User: A glutamate sits in a loop just beyond a helix in the ArnR1-like winged helix-turn-helix domain-containing protein of Candidatus Nitrosocosmicus oleophilus. That protein is the target, and the binder is an antibody Fv.

Target: MLLSLKEDLIVKILEISKEGIAKSKIFESLTYLSKSQINRTLAYIVDNRMLQFTEINLQYVTTDKGLSYLEDRYNQKL

Starting binder: VH: QVQLVESGGGLVKPGGSLRLSCAASGFTFSSYWMTWIRQAPGQGLEWVSYISADGGKIYYADSVKGRFTISRDNAKNSLFLQMNSLRVEDTAVYYCARSRNPLTFRVWGQGTTVTVSS VL: DIQMTQSPSSLSASVGDRVTITCRASQSIYLSLNWYQQKPGKAPKLLIYAAIILQSGVPSRFSGSGSGTDFTLTISSLQPEDFATYYCQQHLLGTPTTFGQGTRLEIK

Predicted starting complex, target first:
């Protein structure tokens, strides 16, 4: 249950970040989740190189590895 | 200023051909995927084709596959759609649109009208 | 291909009304959905991307919700400039992108 919820949040963040998104916009869009939970998940995804933070734009952008992760998840559910 | 301008639309008979152009300005054209989207009179939006930034990946809707050819010239900041064997159901306003990938269309041209009629 | 079905096909409403428009996918598309607004004679304009993210410069009265197969665009207090046709678009990786048939929002 808890691991499954974390994986669902990973997928959501990768999906909304495909073309770049600011952290404040992520918080505004996922208001039903705590900031602490979102922050930990962002850190995990960045550490796993599925998400990249760009300091120039202050945005999170889904990497090619992150896009591959999404595609694998979509194929597993087909 | 970011801009896309379509041209080349007109009246053509069934079985005829047209070539559409889309001129891009105000951004690094070679960094973006480009897409053709059409809209028949009084109807909704229909994706036609998209091409990757370097031109290496090309995709077509089933309705146009084998008849339409998308291409780009990154040196001239131009996108093209060669339309052959035109049918009455190809009658539409044709838009070009820009995206970082073929997912979200934030910049659109004004459209060019293609009418296929005897 | 993934079919996108919008409801209603048309809708009459008054300025100040809360309006909801729905879009349903024939299979799960997760959050891979955009909403566009189109006025007569104009190109579409992006309102919402990734189902829930408000595009820069779009008024906060617009919001998107949903995931999976069922999605909603909401206008919290309708303004005169909001009378237009609204389209959803799915863009699930590995599938041809498709649009809903549109919802025309008219003055009552």
């Amino acid at each position: 249950m808890l691991l499954s919820l974390k994986e669902d949040l990973i997928v959501k963040i990768l999906e909304i970040s495909k073309e770049g998104i600011a952290k404040s916009k992520i918080f505004e869009s996922l208001t039903y989740l705590s900031k602490s939970q979102i922050n930990r998940t962002l850190a995990y995804i960045v550490d796993n190189r599925m998400l990249q933070f760009t300091e120039i734009n202050l945005q999170y952008v889904t990497t090619d590895k992150g896009l591959s992760y999404l595609e694998d998840r979509y194929n597993q559910k087909l | 200023q970011v801009q896309l301008v379509e041209s080349g639309g007109g009246l053509v008979k069934p079985g005829g051909s047209l070539r559409l152009s889309c001129a891009a300005s105000g951004f690094t054209f070679s960094s973006y995927w480009m897409t053709w989207i059409r809209q028949a009179p009084g109807q909704g939006l229909e994706w036609v084709s998209y091409i990757s930034a370097d031109g290496g990946k090309i995709y077509y809707a089933d309705s146009v596959k084998g008849r339409f050819t998308i291409s780009r010239d990154n040196a001239k900041n131009s996108l093209f759609l060669q339309m052959n064997s035109l049918r009455v159901e190809d009658t539409a306003v044709y838009y070009c649109a820009r995206s970082r990938n073929p997912l979200t269309f934030r910049v659109w041209g004004q459209g060019t009208t293609v009418t296929v009629s005897s | 291909d993934i079919q996108m079905t919008q409801s209603p096909s048309s809708l009459s409403a008054s300025v100040g009304d809360r309006v909801t428009i729905t879009c349903r996918a024939s299979q799960s598309i997760y959050l891979s959905l955009n909403w566009y607004q189109q006025k007569p004679g104009k190109a579409p304009k992006l309102l919402i991307y990734a189902a829930i993210i408000l595009q820069s410069g779009v008024p906060s009265r617009f919001s998107g919700s949903g995931s999976g197969t069922d999605f909603t665009l909401t206008i919290s207090s309708l303004q005169p400039e909001d009378f237009a046709t609204y389209y959803c678009q799915q863009h699930l990786l590995g599938t041809p992108t498709t649009f809903g048939q549109g919802t025309r929002l008219e003055i009552k």

Where does this design stand?

Reply: It has no reliable modelled pose. Every structure and binding outcome here is computed, and none is measured. Numbering runs sequentially along each chain. Binder residues carry HC (heavy chain) or LC (light chain), and unlabelled residues are the target's.

User: The first trial changes HC Asn101 to Gln in CDR-H3, LC Tyr30 to Lys in CDR-L1 and LC Ile53 to Lys in CDR-L2, none with known contacts. Will the binder engage the target more strongly?

Reply: No, less strongly, by prediction. The longer amide and two added positive charges leave the pose uncertain, so the starting design remains the current lead.

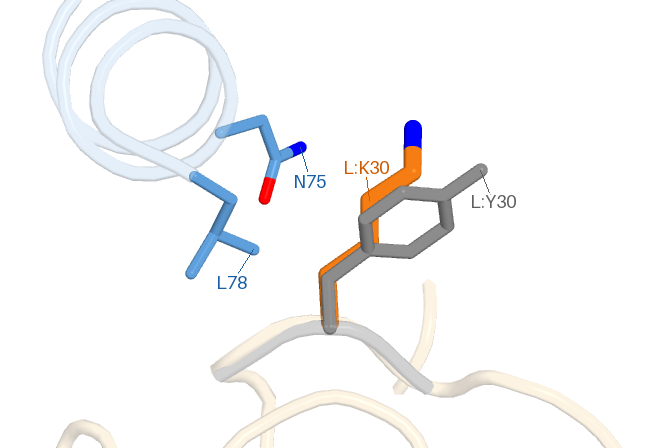
LC Tyr30 to Lys near Asn75 and Leu78, with the old binder laid onto the new pose (old side chain gray, new orange, target residues blue). Dashes in these pictures mark polar contacts in a single prediction; the text goes by what most predictions agree on, which may be fewer bonds.

User: How would binding shift with LC Tyr30 to Val alone?

Reply: It would likely weaken. Trading the aromatic ring for a small branched side chain yields no trustworthy pose, and so no contacts to explain the drop.

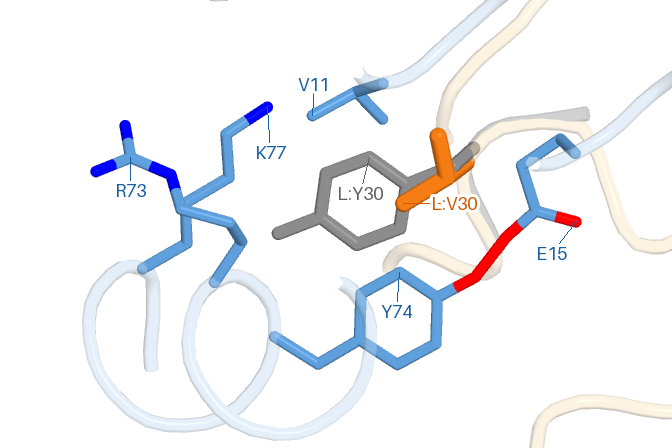
LC Tyr30 to Val, with Val11, Glu15 and Tyr74.

User: Suppose HC Asn101 to Ile were introduced, with LC Ile52 to Val and LC Leu54 to Ala in CDR-L2. What would happen?

Reply: Binding would probably weaken. CDR-H3 becomes more hydrophobic and CDR-L2 loses bulk, but the placement stays unresolved.

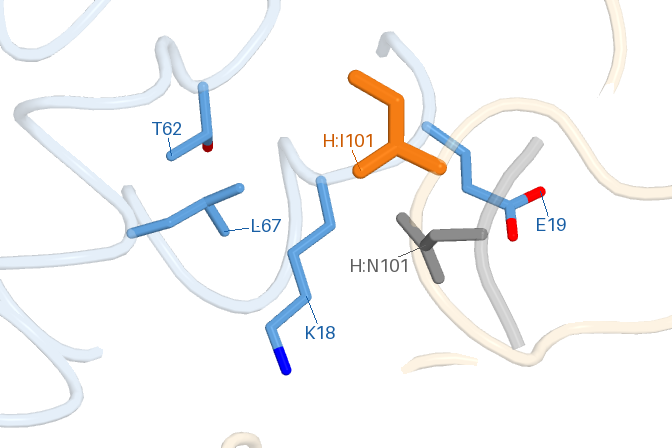
HC Asn101 to Ile, with Lys18, Glu19 and Leu67.

User: Would a variant with HC Leu103 to Ile in CDR-H3, LC Ile52 to Met and LC Ile53 to Trp beat the current lead?

Reply: Probably not; it is predicted to fall short. These swaps reshape side chains that are already hydrophobic, and no dependable interface emerges.

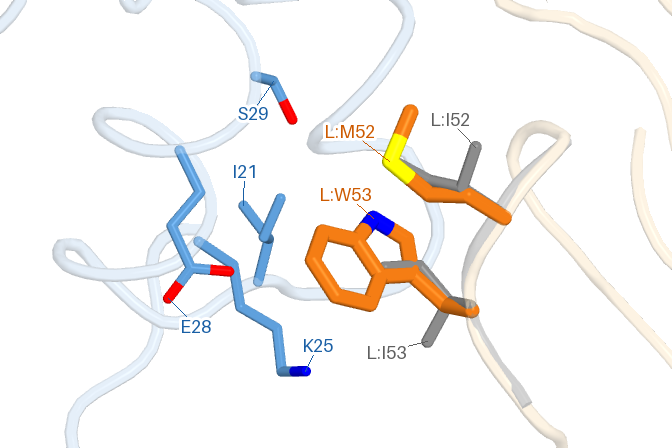
LC Ile53 to Trp and LC Ile52 to Met near Ile21, Lys25 and Ser29, with the old binder laid onto the new pose.

User: Is HC Arg106 to Tyr, in CDR-H3, a gain-of-affinity mutation?

Reply: No, it reduces predicted affinity. Losing the positive charge may matter, though neither version is placed well enough to tell.

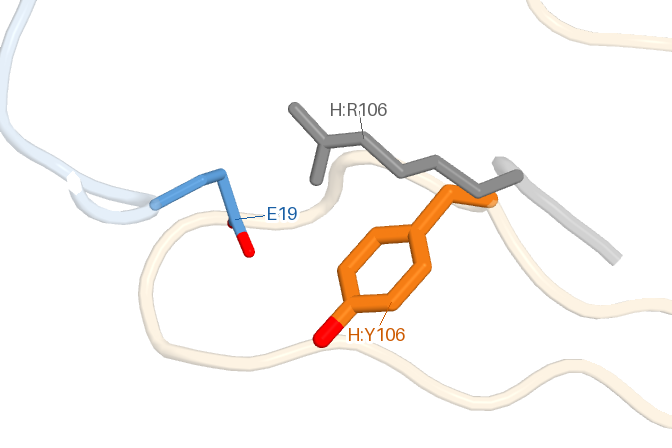
HC Arg106 to Tyr, with Glu19.

User: What happens to binding with HC Thr104 to Arg in CDR-H3, LC Tyr30 to Ala and LC Ser32 to Gly in CDR-L1, and the framework mutation LC Tyr49 to Phe?

Reply: It likely goes down. The variant adds a charge and trims three side chains, but without a settled pose the cause is unclear.

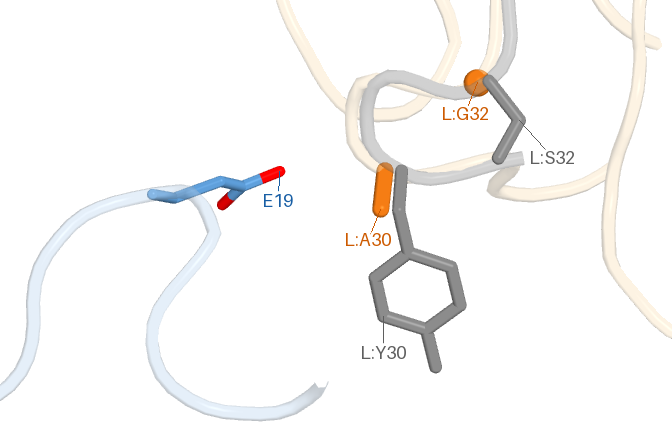
LC Tyr30 to Ala and LC Ser32 to Gly near Glu19, with the old binder laid onto the new pose.

User: Will LC Tyr30 to Trp, LC Ile52 to Asn, LC Ile53 to Trp and, in CDR-L3, LC Leu93 to Val give stronger engagement?

Reply: No, weaker engagement is expected. Tryptophans offer broad surfaces for packing, yet this combination finds no convincing fit.

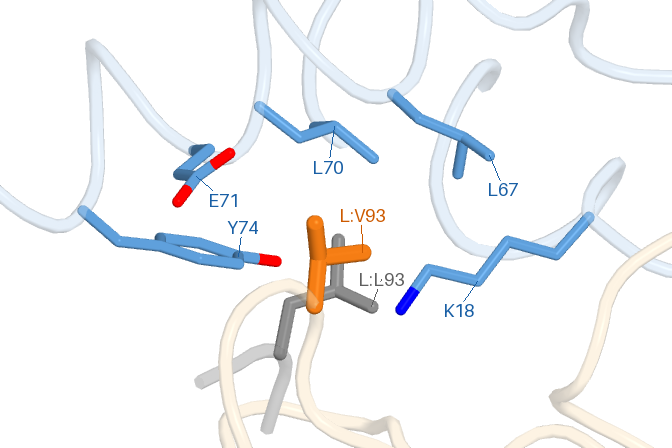
LC Leu93 to Val, with Leu67, Leu70, Glu71 and Tyr74.

User: How would binding shift with HC Ile58 to Thr in CDR-H2, LC Ile52 to Phe, and LC Leu92 to Lys in CDR-L3?

Reply: It would likely weaken. Two hydrophobic positions turn polar and another turns aromatic, with no reliable contacts to interpret.

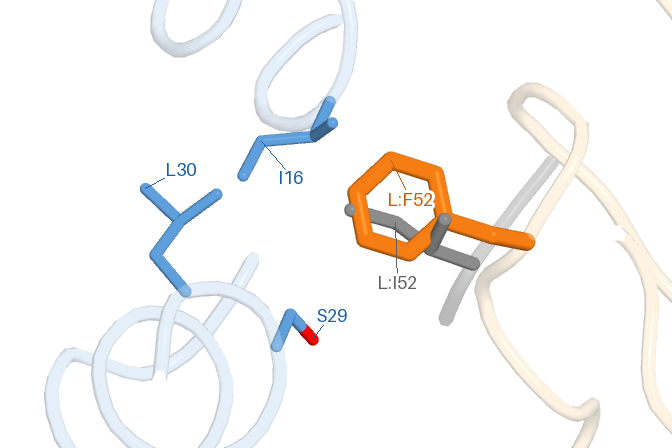
LC Ile52 to Phe, with Ile16, Ser29 and Leu30.

User: Suppose the binder took on HC Leu103 to Ala, LC Ser32 to Thr, LC Tyr49 to Phe and LC Leu54 to Tyr. What then?

Reply: Binding would probably weaken. The pose is again doubtful, and the starting design remains the current lead.

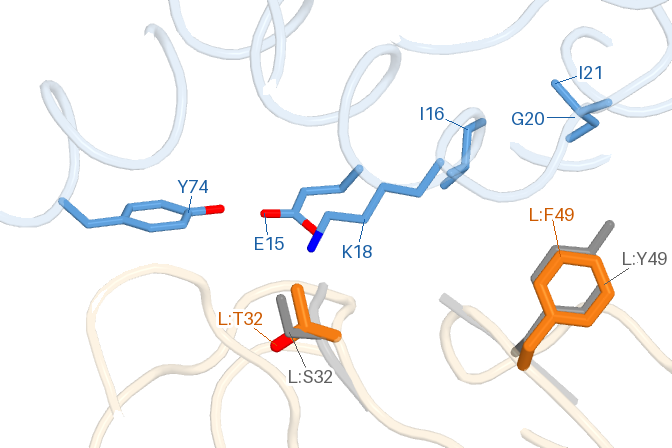
LC Ser32 to Thr and LC Tyr49 to Phe, with Glu15, Ile16 and Lys18.

User: Would a variant with HC Leu103 to Phe, LC Tyr30 to Val and LC Leu93 to Ile beat the current lead? None of the old residues has established contacts.

Reply: Most likely, yes, and it becomes the current lead, with a credible modelled pose. HC Phe103 rests against Lys18 and Leu67, LC Val30 against Tyr74, and LC Ile93 against Leu67, Glu71 and Tyr74. These nonpolar side chains plausibly cover a helical patch that includes the carbon stems of charged residues. LC Val30 alone is predicted to hurt, so the gain seems to need one or both of its companions.

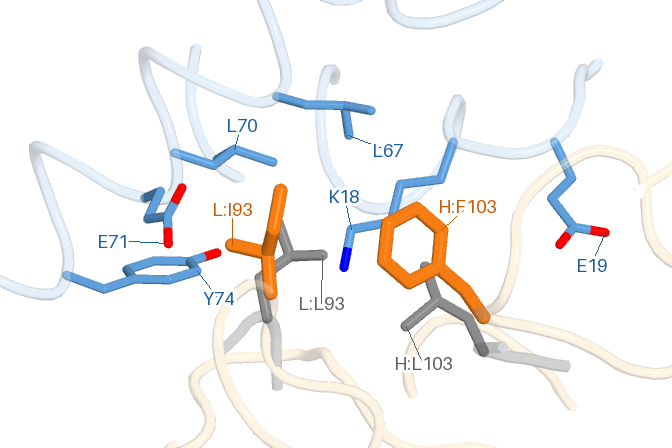
LC Leu93 to Ile and HC Leu103 to Phe, with Lys18, Leu67, Glu71 and Tyr74.

User: In that pose, HC Arg100 touches Glu19, and HC Arg106 forms a salt bridge with it. HC Asn101 hydrogen-bonds to the Lys18 backbone and, through its own backbone, to Glu19. LC Ser32 hydrogen-bonds to Glu15 and Lys18. Does affinity rise with HC Arg100 to Tyr, HC Asn101 to His, HC Arg106 to Asn and LC Ser32 to Asn?

Reply: No, predicted affinity falls sharply, and the pose becomes unreliable. Removing two positive charges beside acidic Glu19 is a plausible cause, but the four mutations cannot be separated.

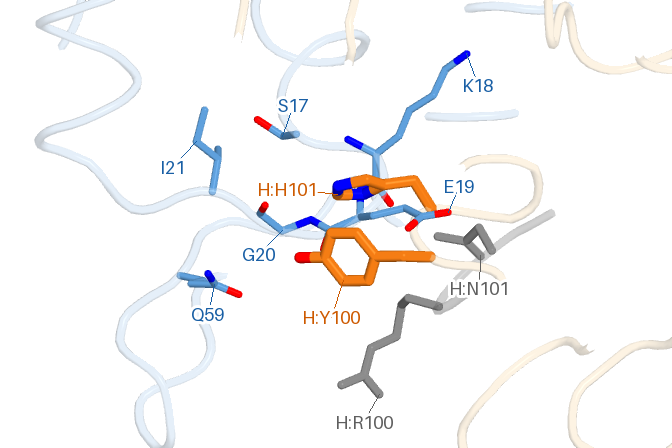
HC Asn101 to His and HC Arg100 to Tyr near Lys18, Glu19 and Gln59, with the variant laid onto the earlier design's pose.

User: HC Phe103 lies against Lys18 and Leu67, HC Thr104 against Glu19, and LC Leu92 against Tyr74. The LC Leu54 backbone hydrogen-bonds to Lys25. What happens with HC Phe103 to Leu, HC Thr104 to Val, LC Leu54 to Tyr and LC Leu92 to Glu?

Reply: Binding likely goes down a long way, and no firm pose survives. The lost ring, the lost hydroxyl beside Glu19, or a new negative charge facing a site with several glutamates could each contribute.

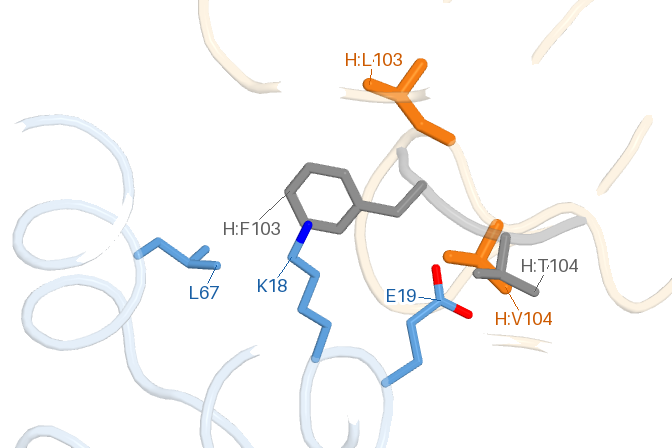
HC Phe103 to Leu and HC Thr104 to Val near Lys18, Glu19 and Leu67, with the variant laid onto the earlier design's pose.

User: Will LC Ser32 to Tyr alone, replacing the residue bonded to Glu15 and Lys18, let the binder engage more strongly?

Reply: No, far less strongly in the prediction, and the binder loses its defined placement. Tyrosine keeps a hydroxyl but holds it much farther out, on a bulky ring. The likely lesson is that this spot needs a short reach and has little spare room.

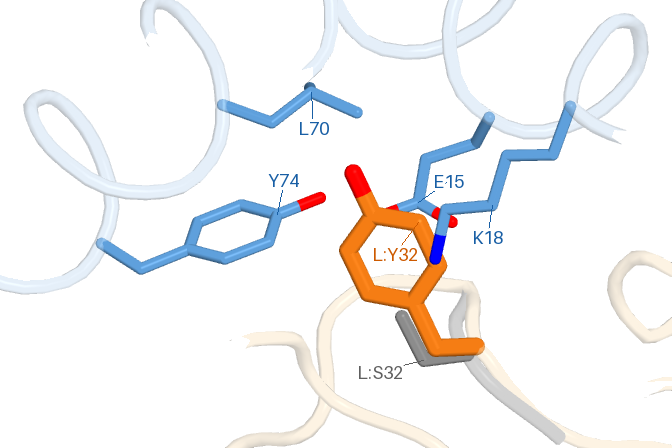
LC Ser32 to Tyr near Glu15, Lys18 and Tyr74, with the variant laid onto the earlier design's pose.

User: LC Leu31, in CDR-L1, contacts Lys12 and Glu15. How would binding shift with LC Leu31 to Ile?

Reply: It would probably strengthen, making this the current lead. The isoleucine touches only Glu15. Elsewhere, the backbones of HC Arg100 and HC Phe103 gain hydrogen bonds to Glu19, while HC Arg106 loses its salt bridge. The local contacts don't explain the gain, which may reflect a small resettling of the Fv.

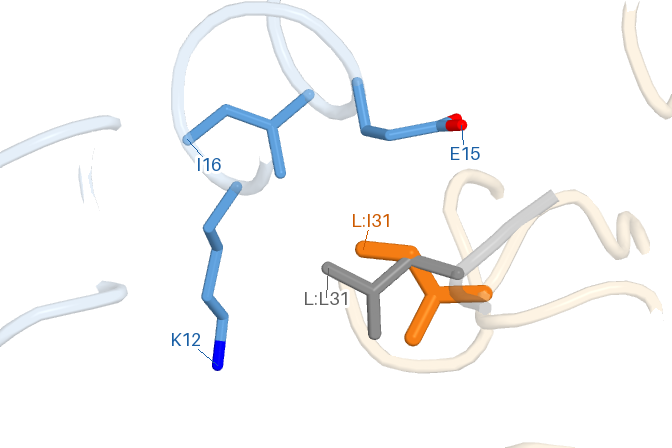
LC Leu31 to Ile, with Lys12, Glu15 and Ile16.

User: HC Asn101 bonds to Lys18 and Glu19, and HC Thr104 meets Glu19 through packing and a backbone hydrogen bond. LC Ile31 touches Glu15, and LC Leu92 touches Tyr74. Suppose HC Asn101 to Phe, HC Thr104 to Ser, LC Ile31 to Leu and LC Leu92 to Arg were introduced?

Reply: Binding would likely improve greatly, and this becomes the current lead. HC Phe101 trades hydrogen bonds for packing against Glu19 and Val61. HC Ser104 keeps the backbone bond to Glu19 and adds one from its side chain. LC Leu31 returns to Lys12, and LC Arg92 lies against Tyr74.

Elsewhere, the HC Arg106 salt bridge returns and the LC Ile29 backbone bonds to Tyr74. HC Arg100 gives up its earlier contacts with Glu19 and Val61 but bonds to the Glu19 backbone. Better enclosure of Glu19 may explain the gain, though no single mutation can be credited.

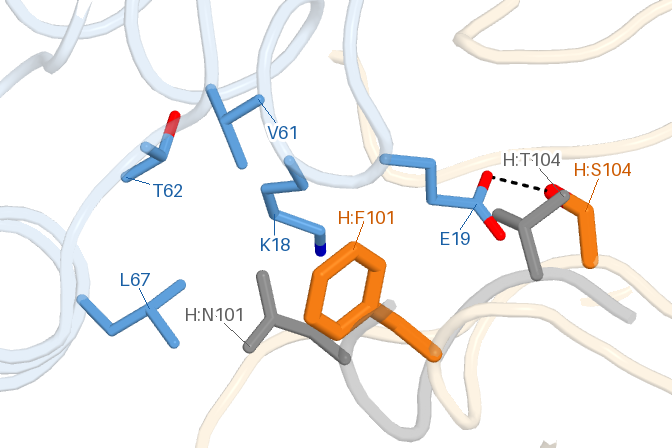
HC Asn101 to Phe and HC Thr104 to Ser, with Lys18, Glu19 and Val61.

User: Alongside those contacts of HC Ser104, LC Leu31 and LC Arg92, LC Ile93 nestles among Leu67, Leu70, Glu71 and Tyr74. Would HC Ser104 to Tyr, LC Leu31 to Asn, LC Arg92 to Met and LC Ile93 to Arg beat the current lead?

Reply: Probably not; the variant is predicted to fall far short, with no dependable pose. Tyrosine may crowd Glu19, and arginine may suit the largely hydrophobic patch poorly, but neither effect is isolated.

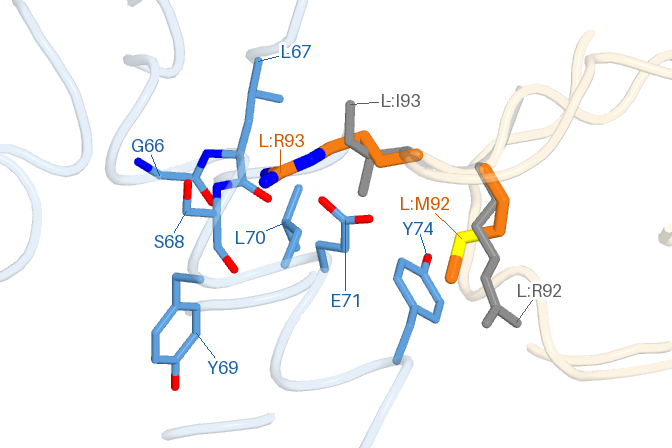
LC Ile93 to Arg and LC Arg92 to Met near Leu67, Leu70, Glu71 and Tyr74, with the variant laid onto the earlier design's pose.

User: Which design comes out best?

Reply: The one carrying HC Phe101, HC Phe103, HC Ser104, LC Val30, LC Arg92 and LC Ile93. It has a confident modelled interface and is predicted to bind far better than the start.

Final binder: VH: QVQLVESGGGLVKPGGSLRLSCAASGFTFSSYWMTWIRQAPGQGLEWVSYISADGGKIYYADSVKGRFTISRDNAKNSLFLQMNSLRVEDTAVYYCARSRFPFSFRVWGQGTTVTVSS VL: DIQMTQSPSSLSASVGDRVTITCRASQSIVLSLNWYQQKPGKAPKLLIYAAIILQSGVPSRFSGSGSGTDFTLTISSLQPEDFATYYCQQHRIGTPTTFGQGTRLEIK

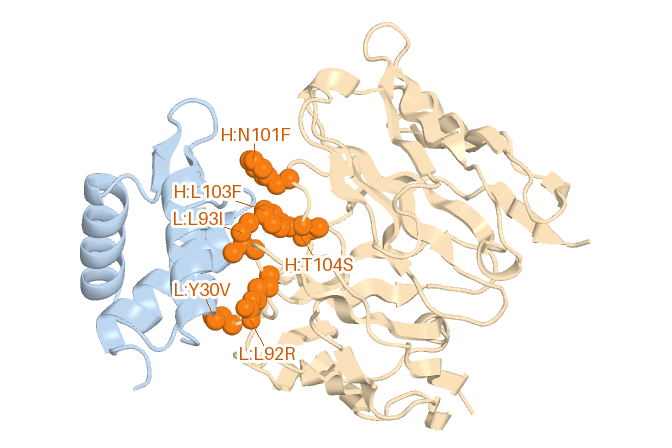
The whole final complex, with the target pale blue, the binder pale orange and side chains that differ from the start as orange spheres.

User: What does this target want from a binder?

Reply: The predictions favor surrounding Glu19 with CDR-H3: a positive charge at HC 106, a small hydroxyl at HC 104, and aromatic rings at HC 101 and HC 103, which also reach Val61 and Lys18 respectively. HC Arg100 bonds to the Glu19 backbone and Gln59.

Glu15 and Lys18 suit a small polar partner, LC Ser32, with LC His91 also bonding to Lys18. The patch around Leu67, Leu70 and Tyr74 suits branched hydrophobic residues, with LC Ile93 on it and LC Val30 at its edge, while LC Arg92 flanks Tyr74. In CDR-L2, LC Ala50, LC Ile52 and LC Ile53 together cover Ile16, Lys25 and Ser29.

The clearest thing to avoid is a bulky ring at LC 32. The predictions also disfavor stripping the CDR-H3 arginines, losing the small hydroxyl at HC 104, or placing an acid at LC 92 or arginine at LC 93, though those warnings rest on combined mutations.